# Tuning a minibinder against a bacterial Sel1 repeat protein

The binder covers a mostly helical surface of a bacterial Sel1 repeat family protein, where aromatic and leucine side chains lie among asparagines and acidic residues. All structures and binding changes described here are computed, not measured at the bench.

Target: MCNDDYHTDDFLQASYFLEHEDYQKAFYFLKNGALQGDVNCYNNLAALYDLGYGVQKNPLLALKWYRKSWQYEGKSGGVCSNIASLYAGLGNIRQAKFWWNKAILELNDGDAALDYAKFLINRKNKRDYHKIIELLKFAIKSDYITEISKEEAGQLLKNLEST

Starting binder, 89 residues: MKRKKDEKGIRREKGLAIDLRYVEAWKLYKKLKRSFREFKSYPKGSKEAEKARKKVRKALKELEDYVEANNLNLSKKVKRKISYISSRV

Co-folded model of the target and the binder:
């Protein structure tokens, strides 16, 4: 780098290629930006490793970069939920619940509550029924939820209460 | 507030958080760079160069207005390139 700039246009380019689903190019720019300390690249780099998009799936590297995102990019319910989903996919339910609850309790994150509820729904354990309802009601009332997620939470709650 | 609501323009899918504001900023930045290359391709002082200069100024204003309106944080490299182009037109 000619001027020792630790911030590059990699984040901008990565954002463009992610939107166009060119994950190989997105990975290239996210990796380069992250290695140069652009914290905005950390979450999506982790997500590409988690999903195996544009790079071979690697849960350990995904966890590394998600934790860096949590540490440096700012406390985010989205990052907590990504970590939780990663642990859930690895079968570590205890850690998955810990990270979802962290987003809910520390950040009042309604998107995380919805994600946790969906995880429990997919487990199909009837003992979770009341917890699922609690999570969906929390998600709907949260100030920290996207409109799309609020609509989904409402539909799931309606479906569960009609049965 | 300890945590902001998710801002408009962020699309979330399978753990990815795609900030569409930065996607648009990249498009505007590419447009600026293309217009500047065109400007430099014409003889100095020609009618074509002056017409191209106006295109660069328009693209520059469009990008700067978008960045300010959306409170975006561009990299130092991009900011320096913008400043360089601004000083030359």
């Amino acid at each position: 780098m000619c001027n020792d700039d630790y911030h590059t246009d990699d984040f901008l380019q990565a954002s463009y290629f992610l939107e166009h689903e060119d994950y190989q190019k997105a990975f290239y720019f996210l990796k380069n930006g992250a290695l140069q300390g652009d914290v905005n690249c950390y979450n999506n780099l982790a997500a590409l490793y988690d999903l195996g998009y544009g790079v071979q799936k690697n849960p350990l590297l995904a966890l590394k970069w998600y934790r860096k995102s949590w540490q440096y990019e700012g406390k985010s319910g989205g990052v907590c939920s990504n970590i939780a989903s990663l642990y859930a996919g690895l079968g570590n339910i205890r850690q998955a619940k810990f990270w979802w609850n962290k987003a809910i309790l520390e950040l009042n994150d309604g998107d995380a509550a919805l994600d946790y509820a969906k995880f429990l729904i997919n487990r199909k354990n009837k003992r979770d029924y009341h917890k699922i309802i609690e999570l969906l009601k929390f998600a709907i009332k949260s100030d920290y939820i996207t409109e799309i997620s609020k609509e989904e939470a409402g539909q799931l709650l309606k479906n569960l209460e009609s049965t | 507030m300890k945590r902001k609501k998710d801002e408009k323009g962020i699309r979330r899918e399978k753990g990815l958080a795609i900030d569409l504001r930065y996607v648009e900023a990249w498009k505007l930045y590419k447009k600026l760079k293309r217009s500047f290359r065109e400007f430099k391709s014409y003889p100095k002082g020609s009618k074509e160069a002056e017409k191209a200069r106006k295109k660069v100024r328009k693209a520059l204003k469009e990008l700067e207005d978008y960045v300010e309106a959306n409170n975006l944080n561009l990299s130092k490299k991009v900011k320096r390139k913008i400043s360089y182009i601004s000083s030359r037109v």

The binder's first helix lays Y22, V23 and W26 against the target helix spanning F11 to E19. Binder residues 15 to 18 add nonpolar packing and backbone hydrogen bonds, the latter to target N43, N44 and N82. Each candidate is built on the best design so far, called the template.

## 1. R3→K

Binder R3, in the N-terminal loop, rests on target L107 and Y144. The replacement is predicted to be neutral, so the template stays. Lysine finds no lasting partner and the pose shifts, suggesting that the original packing is dispensable.

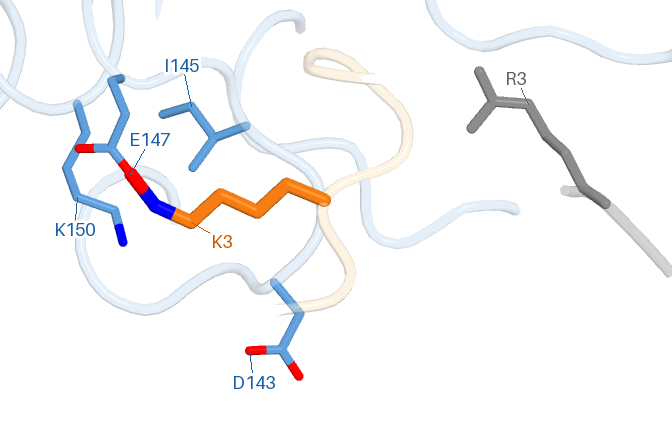
R3→K near target D143, I145, E147 and K150 (blue), with the old side chain (gray) overlaid on the pose of the new (orange). Here and below, any dashes link polar atoms that lie close in one sampled model; a bond that most other predictions lack is treated as absent in the text.

## 2. K5→V

In the same loop, K5 leans on target Y144. This candidate scores above the template and replaces it. Valine has no persistent contact, but binder K2 now meets target I148 and binder K4 hydrogen-bonds to target S149, while binder L20 leaves target E19. The benefit may come from resettling the loop.

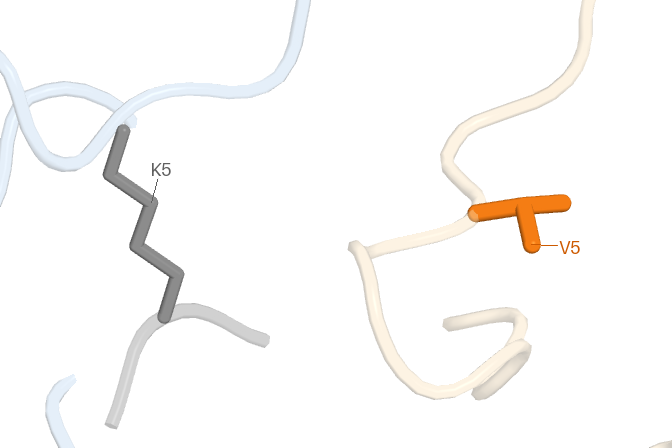
K5→V, with the old binder superposed on the new pose and no target residue close enough to draw.

## 3. A17→L

A17, in the binder's second strand, hydrogen-bonds through its backbone to target N44. The calculation disfavors leucine. The bond survives, L17 reaches target N43, and binder R12 gains a salt bridge to target D109, so the contacts do not explain the loss.

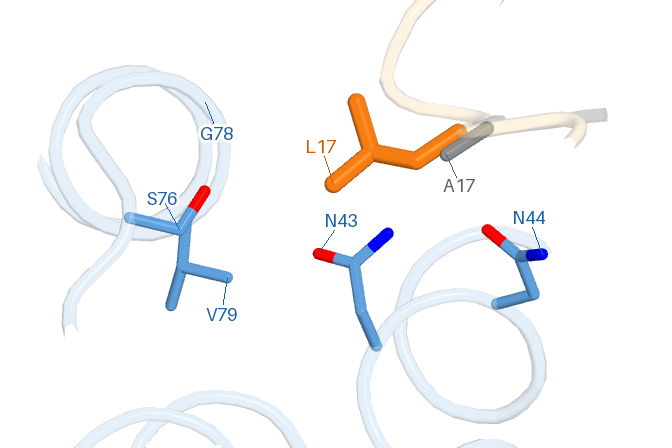
A17→L beside target N43, N44, S76, G78 and V79.

## 4. K2→Y + G15→H

Binder K2 touches target I148, and the G15 backbone hydrogen-bonds to target N43 and N82. The pair comes out far behind in the prediction. Y2 keeps the I148 contact, whereas H15 trades the backbone bonds for a hydrogen bond to target D50 and packing against L51 and N82. That trade is the likelier cause, though neither replacement is isolated.

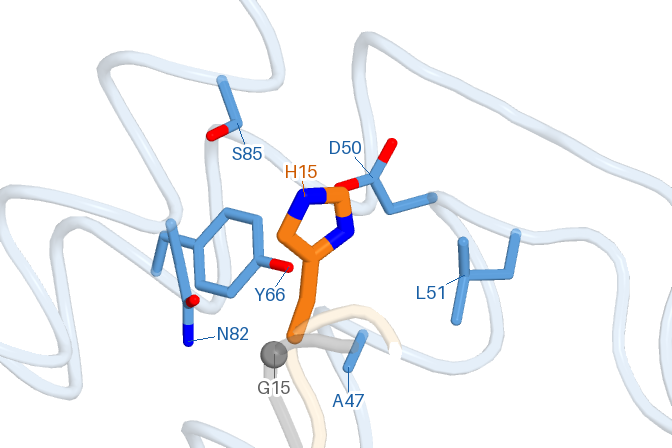
G15→H among target A47, D50, L51 and N82.

## 5. R3→K + A17→Q

In this template, binder R3 grazes target I148 and A17 bonds to target N44. The candidate is predicted to bind worse. Like leucine, glutamine keeps the backbone bond and adds contact with target N43. Since R3→K was neutral earlier, position 17 may prefer a small side chain regardless of polarity.

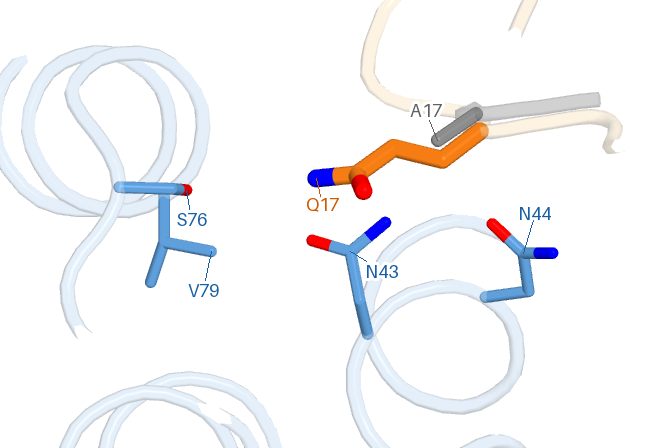
A17→Q with target N43, N44, S76 and V79.

## 6. K4→R + R11→I

Binder K4 hydrogen-bonds to target S149, while R11, in the first strand, forms a salt bridge with target E19. The calculation favors the pair, and both enter the template. R4 retains the S149 bond, lies against target T146 and I148, and forms salt bridges with D111 and D115. I11 has no stable contact, but binder R3 takes over pairing with target E19, and binder L20 returns there too. Arginine's broad, charged head plausibly suits the neighboring carboxylates, although the credit cannot be divided.

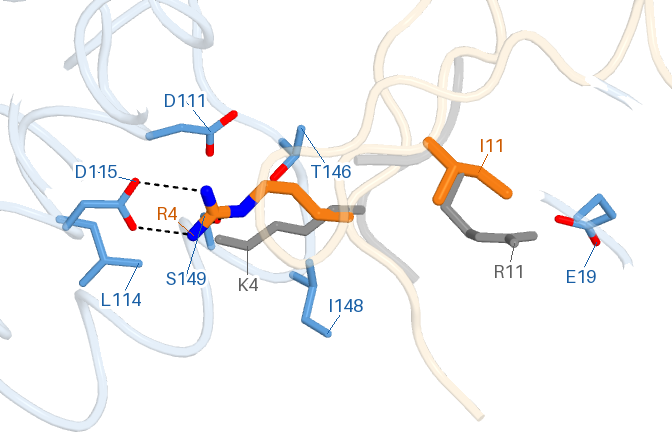
K4→R + R11→I with target E19, D111, D115, T146, I148 and S149.

## 7. R4→M + N73→T

Binder R4 engages target D111 and D115, and N73, in a later loop, brushes target D4, D5 and H7. The result scores far below the template. Methionine retains only target I148, T73 has no regular partner, and binder S75 loses target T8. Lost charge pairing probably matters, but either site could contribute.

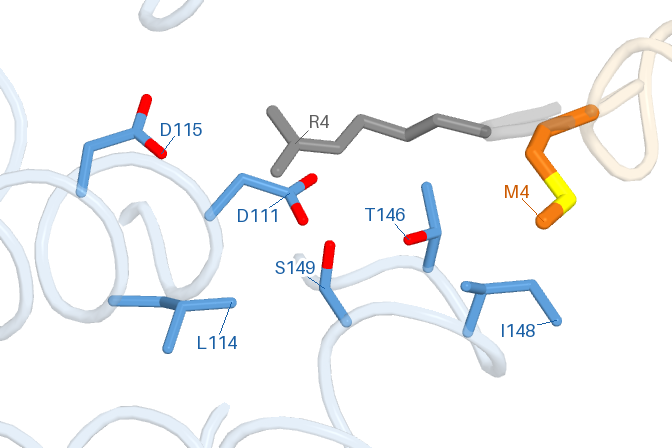
R4→M near target D111, D115, T146, I148 and S149.

## 8. Y22→H + S75→Y

Binder Y22 sits against target H7, F11 and L12, while loop residue S75 touches target T8 and hydrogen-bonds to D9. Together the replacements are predicted to be strongly deleterious. Histidine keeps only L12, and Y75 makes no sustained contact. The smaller ring seems to cover too little surface, and tyrosine may be too bulky for the serine's place.

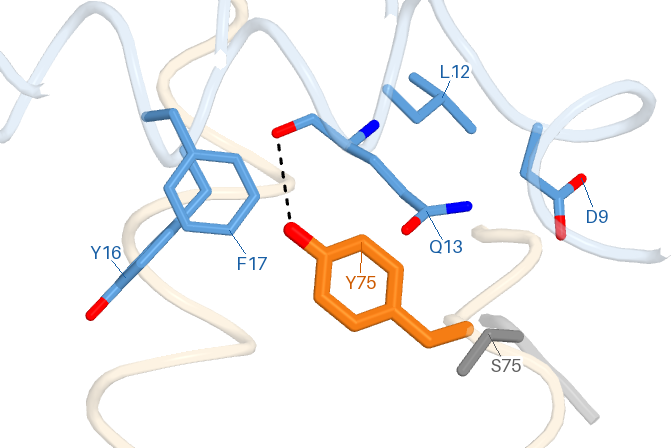
S75→Y near target D9, L12, Q13, Y16 and F17, with the old binder superposed on the new pose.

## 9. R4→K + V23→G

Binder R4 pairs with the target aspartates, and V23 nestles among target S15, Y16 and E19. This candidate is predicted to bind far worse. Its pose is too uncertain for contacts to be read. Glycine would remove packing and could destabilize the helix, while lysine may not reproduce arginine's network.

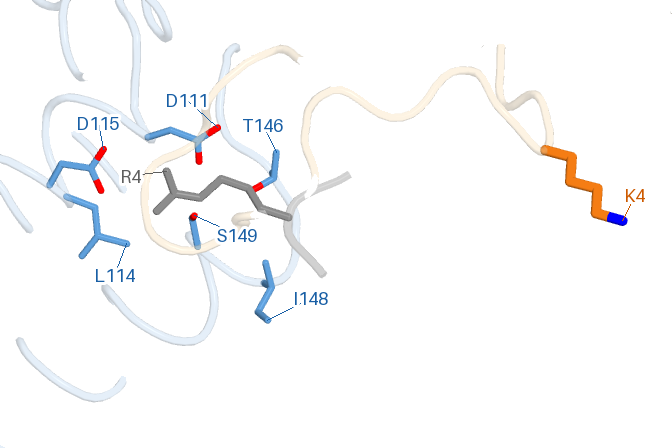
R4→K laid onto the earlier pose, near target D111, D115, T146 and S149.

## 10. G15→Q + V23→R

Binder G15 bonds to target N43 and N82, and V23 faces target S15, Y16 and E19. The calculation heavily disfavors the combination, and again no reliable pose emerges. Both replacements enlarge residues close to the target, so crowding is a reasonable guess.

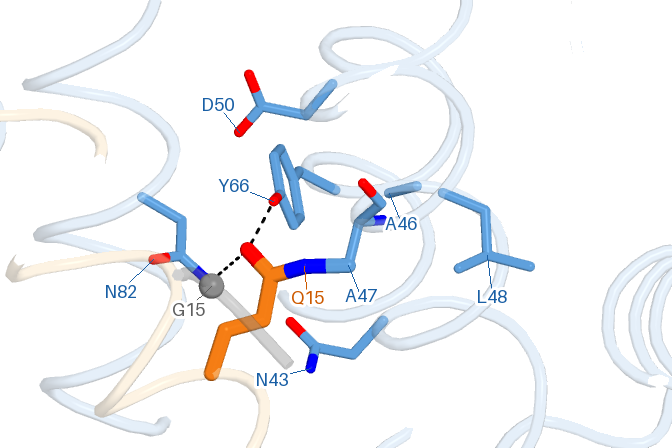
G15→Q amid target N43, A47, D50, Y66 and N82.

## 11. L74→V

Binder loop residue L74 only skims target L12. Valine scores level with the template and is not retained. The marginal contact disappears, apparently at little cost.

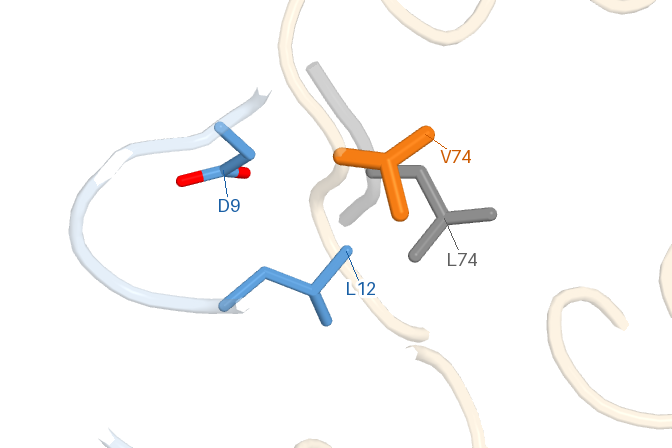
L74→V beside target D9 and L12.

## 12. R34→I

R34, in the binder's first helix, has no consistent contact with the target. The prediction is essentially unchanged, and the template stands. Isoleucine also stays clear of the target, which probably accounts for the indifference.

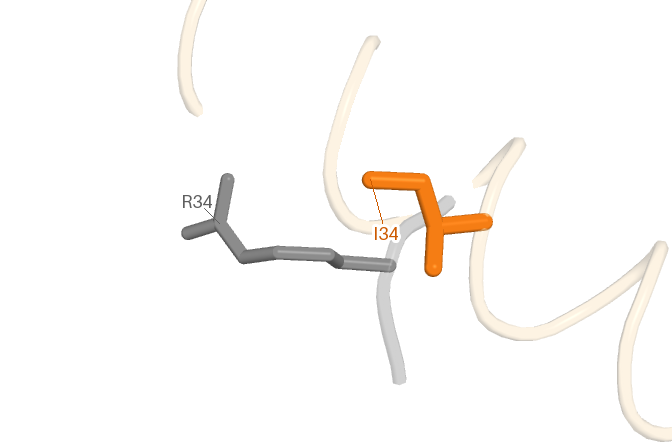
R34→I, with no target residue near enough to show.

## 13. V23→R

Binder V23 occupies the spot between target S15, Y16 and E19. With arginine alone, the candidate falls far behind in the prediction. R23 forms a salt bridge with E19 but gives up S15 and Y16, the pose shifts, and binder R3 and L20 both lose E19. The site appears to need compact packing more than a complementary charge. This replacement could also account for candidate 10, leaving the effect of G15→Q unresolved.

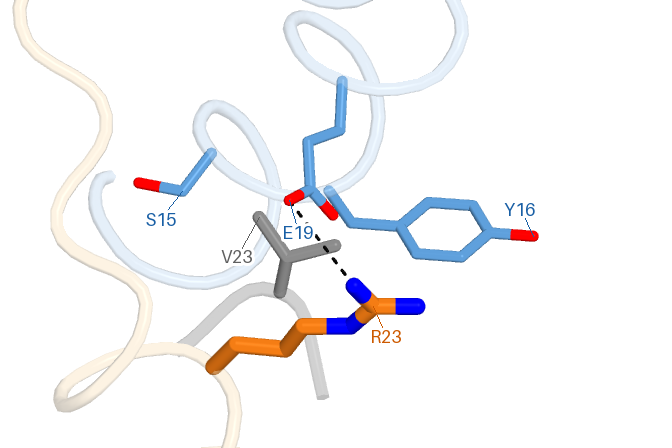
V23→R against target S15, Y16 and E19.

## 14. R3→H + K14→R

Binder R3 pairs with target E19, while loop residue K14 rests on target L51 and hydrogen-bonds to Y53. This candidate scores below the template. R14 preserves both lysine contacts, but H3 merely grazes target I148, and binder L20 also leaves E19. Histidine is mostly uncharged, making the missing salt bridge the more plausible cause.

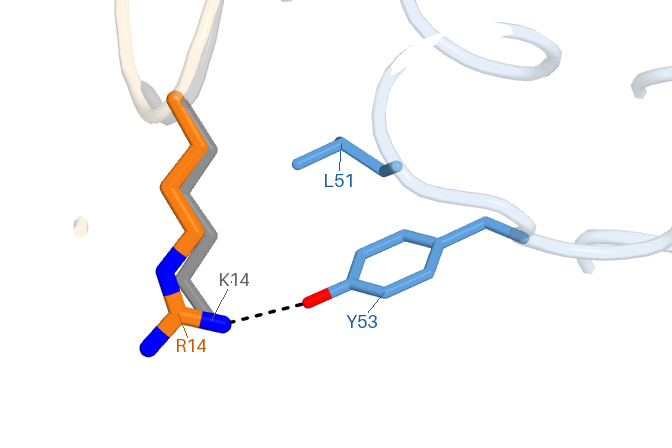
K14→R beside target L51 and Y53.

## 15. R3→Q + R4→A

The binder's adjacent arginines form salt bridges, R3 with target E19 and R4 with target D111 and D115. Replacing both is predicted to weaken binding greatly. Q3 scarcely reaches target I148, and A4 touches only T146. The result fits a need for positive charge here, without separating the two positions.

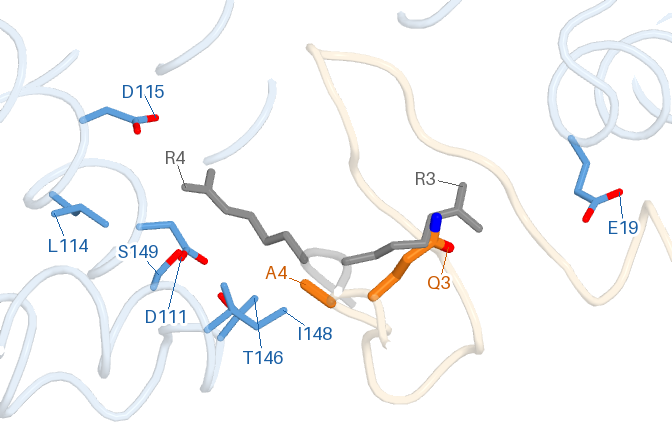
R3→Q + R4→A with target E19, D111, D115, T146 and I148.

## 16. Y29→L + R34→I

Y29 and R34 lie in the binder's first helix, neither in regular contact with the target. The pair comes out far ahead in the prediction and becomes the template. L29 lightly touches target D9 and L12, and I34 remains uninvolved. Binder K33 gains a salt bridge to target D9 as binder K77 leaves it, and binder N73 gains backbone hydrogen bonding to target H7. Because R34→I alone was neutral, Y29→L is implicated, either by itself or in combination. The smaller leucine may let the helix and loop settle against the target's N-terminal segment.

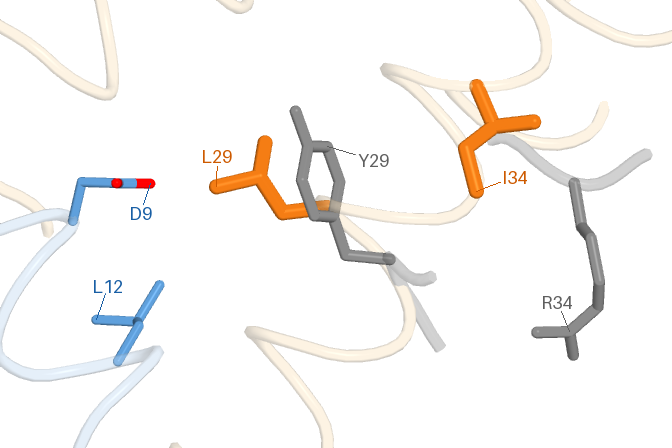
Y29→L + R34→I with target D9 and L12.

## The final design

Candidate 16 is the overall best, carrying K4→R + K5→V + R11→I + Y29→L + R34→I. It scores far above the start, and its interface is confidently predicted.

Final binder: MKRRVDEKGIIREKGLAIDLRYVEAWKLLKKLKISFREFKSYPKGSKEAEKARKKVRKALKELEDYVEANNLNLSKKVKRKISYISSRV

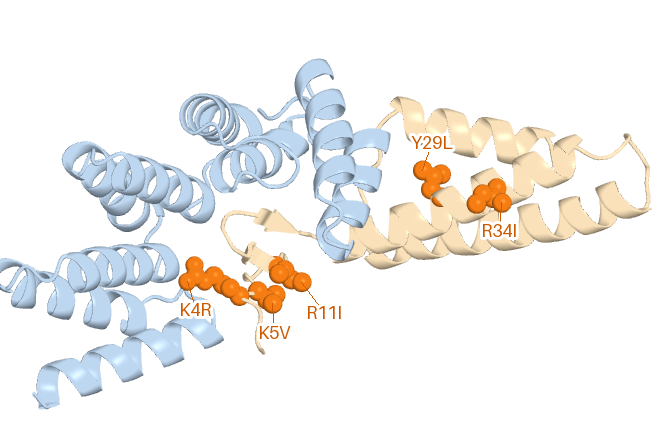
The final complex, with the target pale blue, the binder pale orange and side chains that differ from the start as orange spheres.

## What the predictions favor

At the center, the predictions favor aromatic binder residues at 22 and 26 and a compact valine at 23, together covering target F11 to E19. Binder L16 and I18 add nonpolar packing around target L18, although they, like W26, were never varied. Glycine at binder position 15 and alanine at 17 appear to suit backbone bonding to the target asparagines.

At the edges, the favored design meets acidic residues with positive charge: binder R3 at target E19, R4 at target D111 and D115, and K33 at target D9. Leucine at binder position 29 accompanies backbone pairing of binder N73 and S75 with target H7, while positions 34 and 74 tolerate the replacements tried.

The clearest thing to avoid is arginine at binder position 23, followed by larger residues at 17. Paired replacements also argue, less directly, against bulk at 15 or 75, histidine at 22, glycine at 23 and loss of charge at 3 or 4.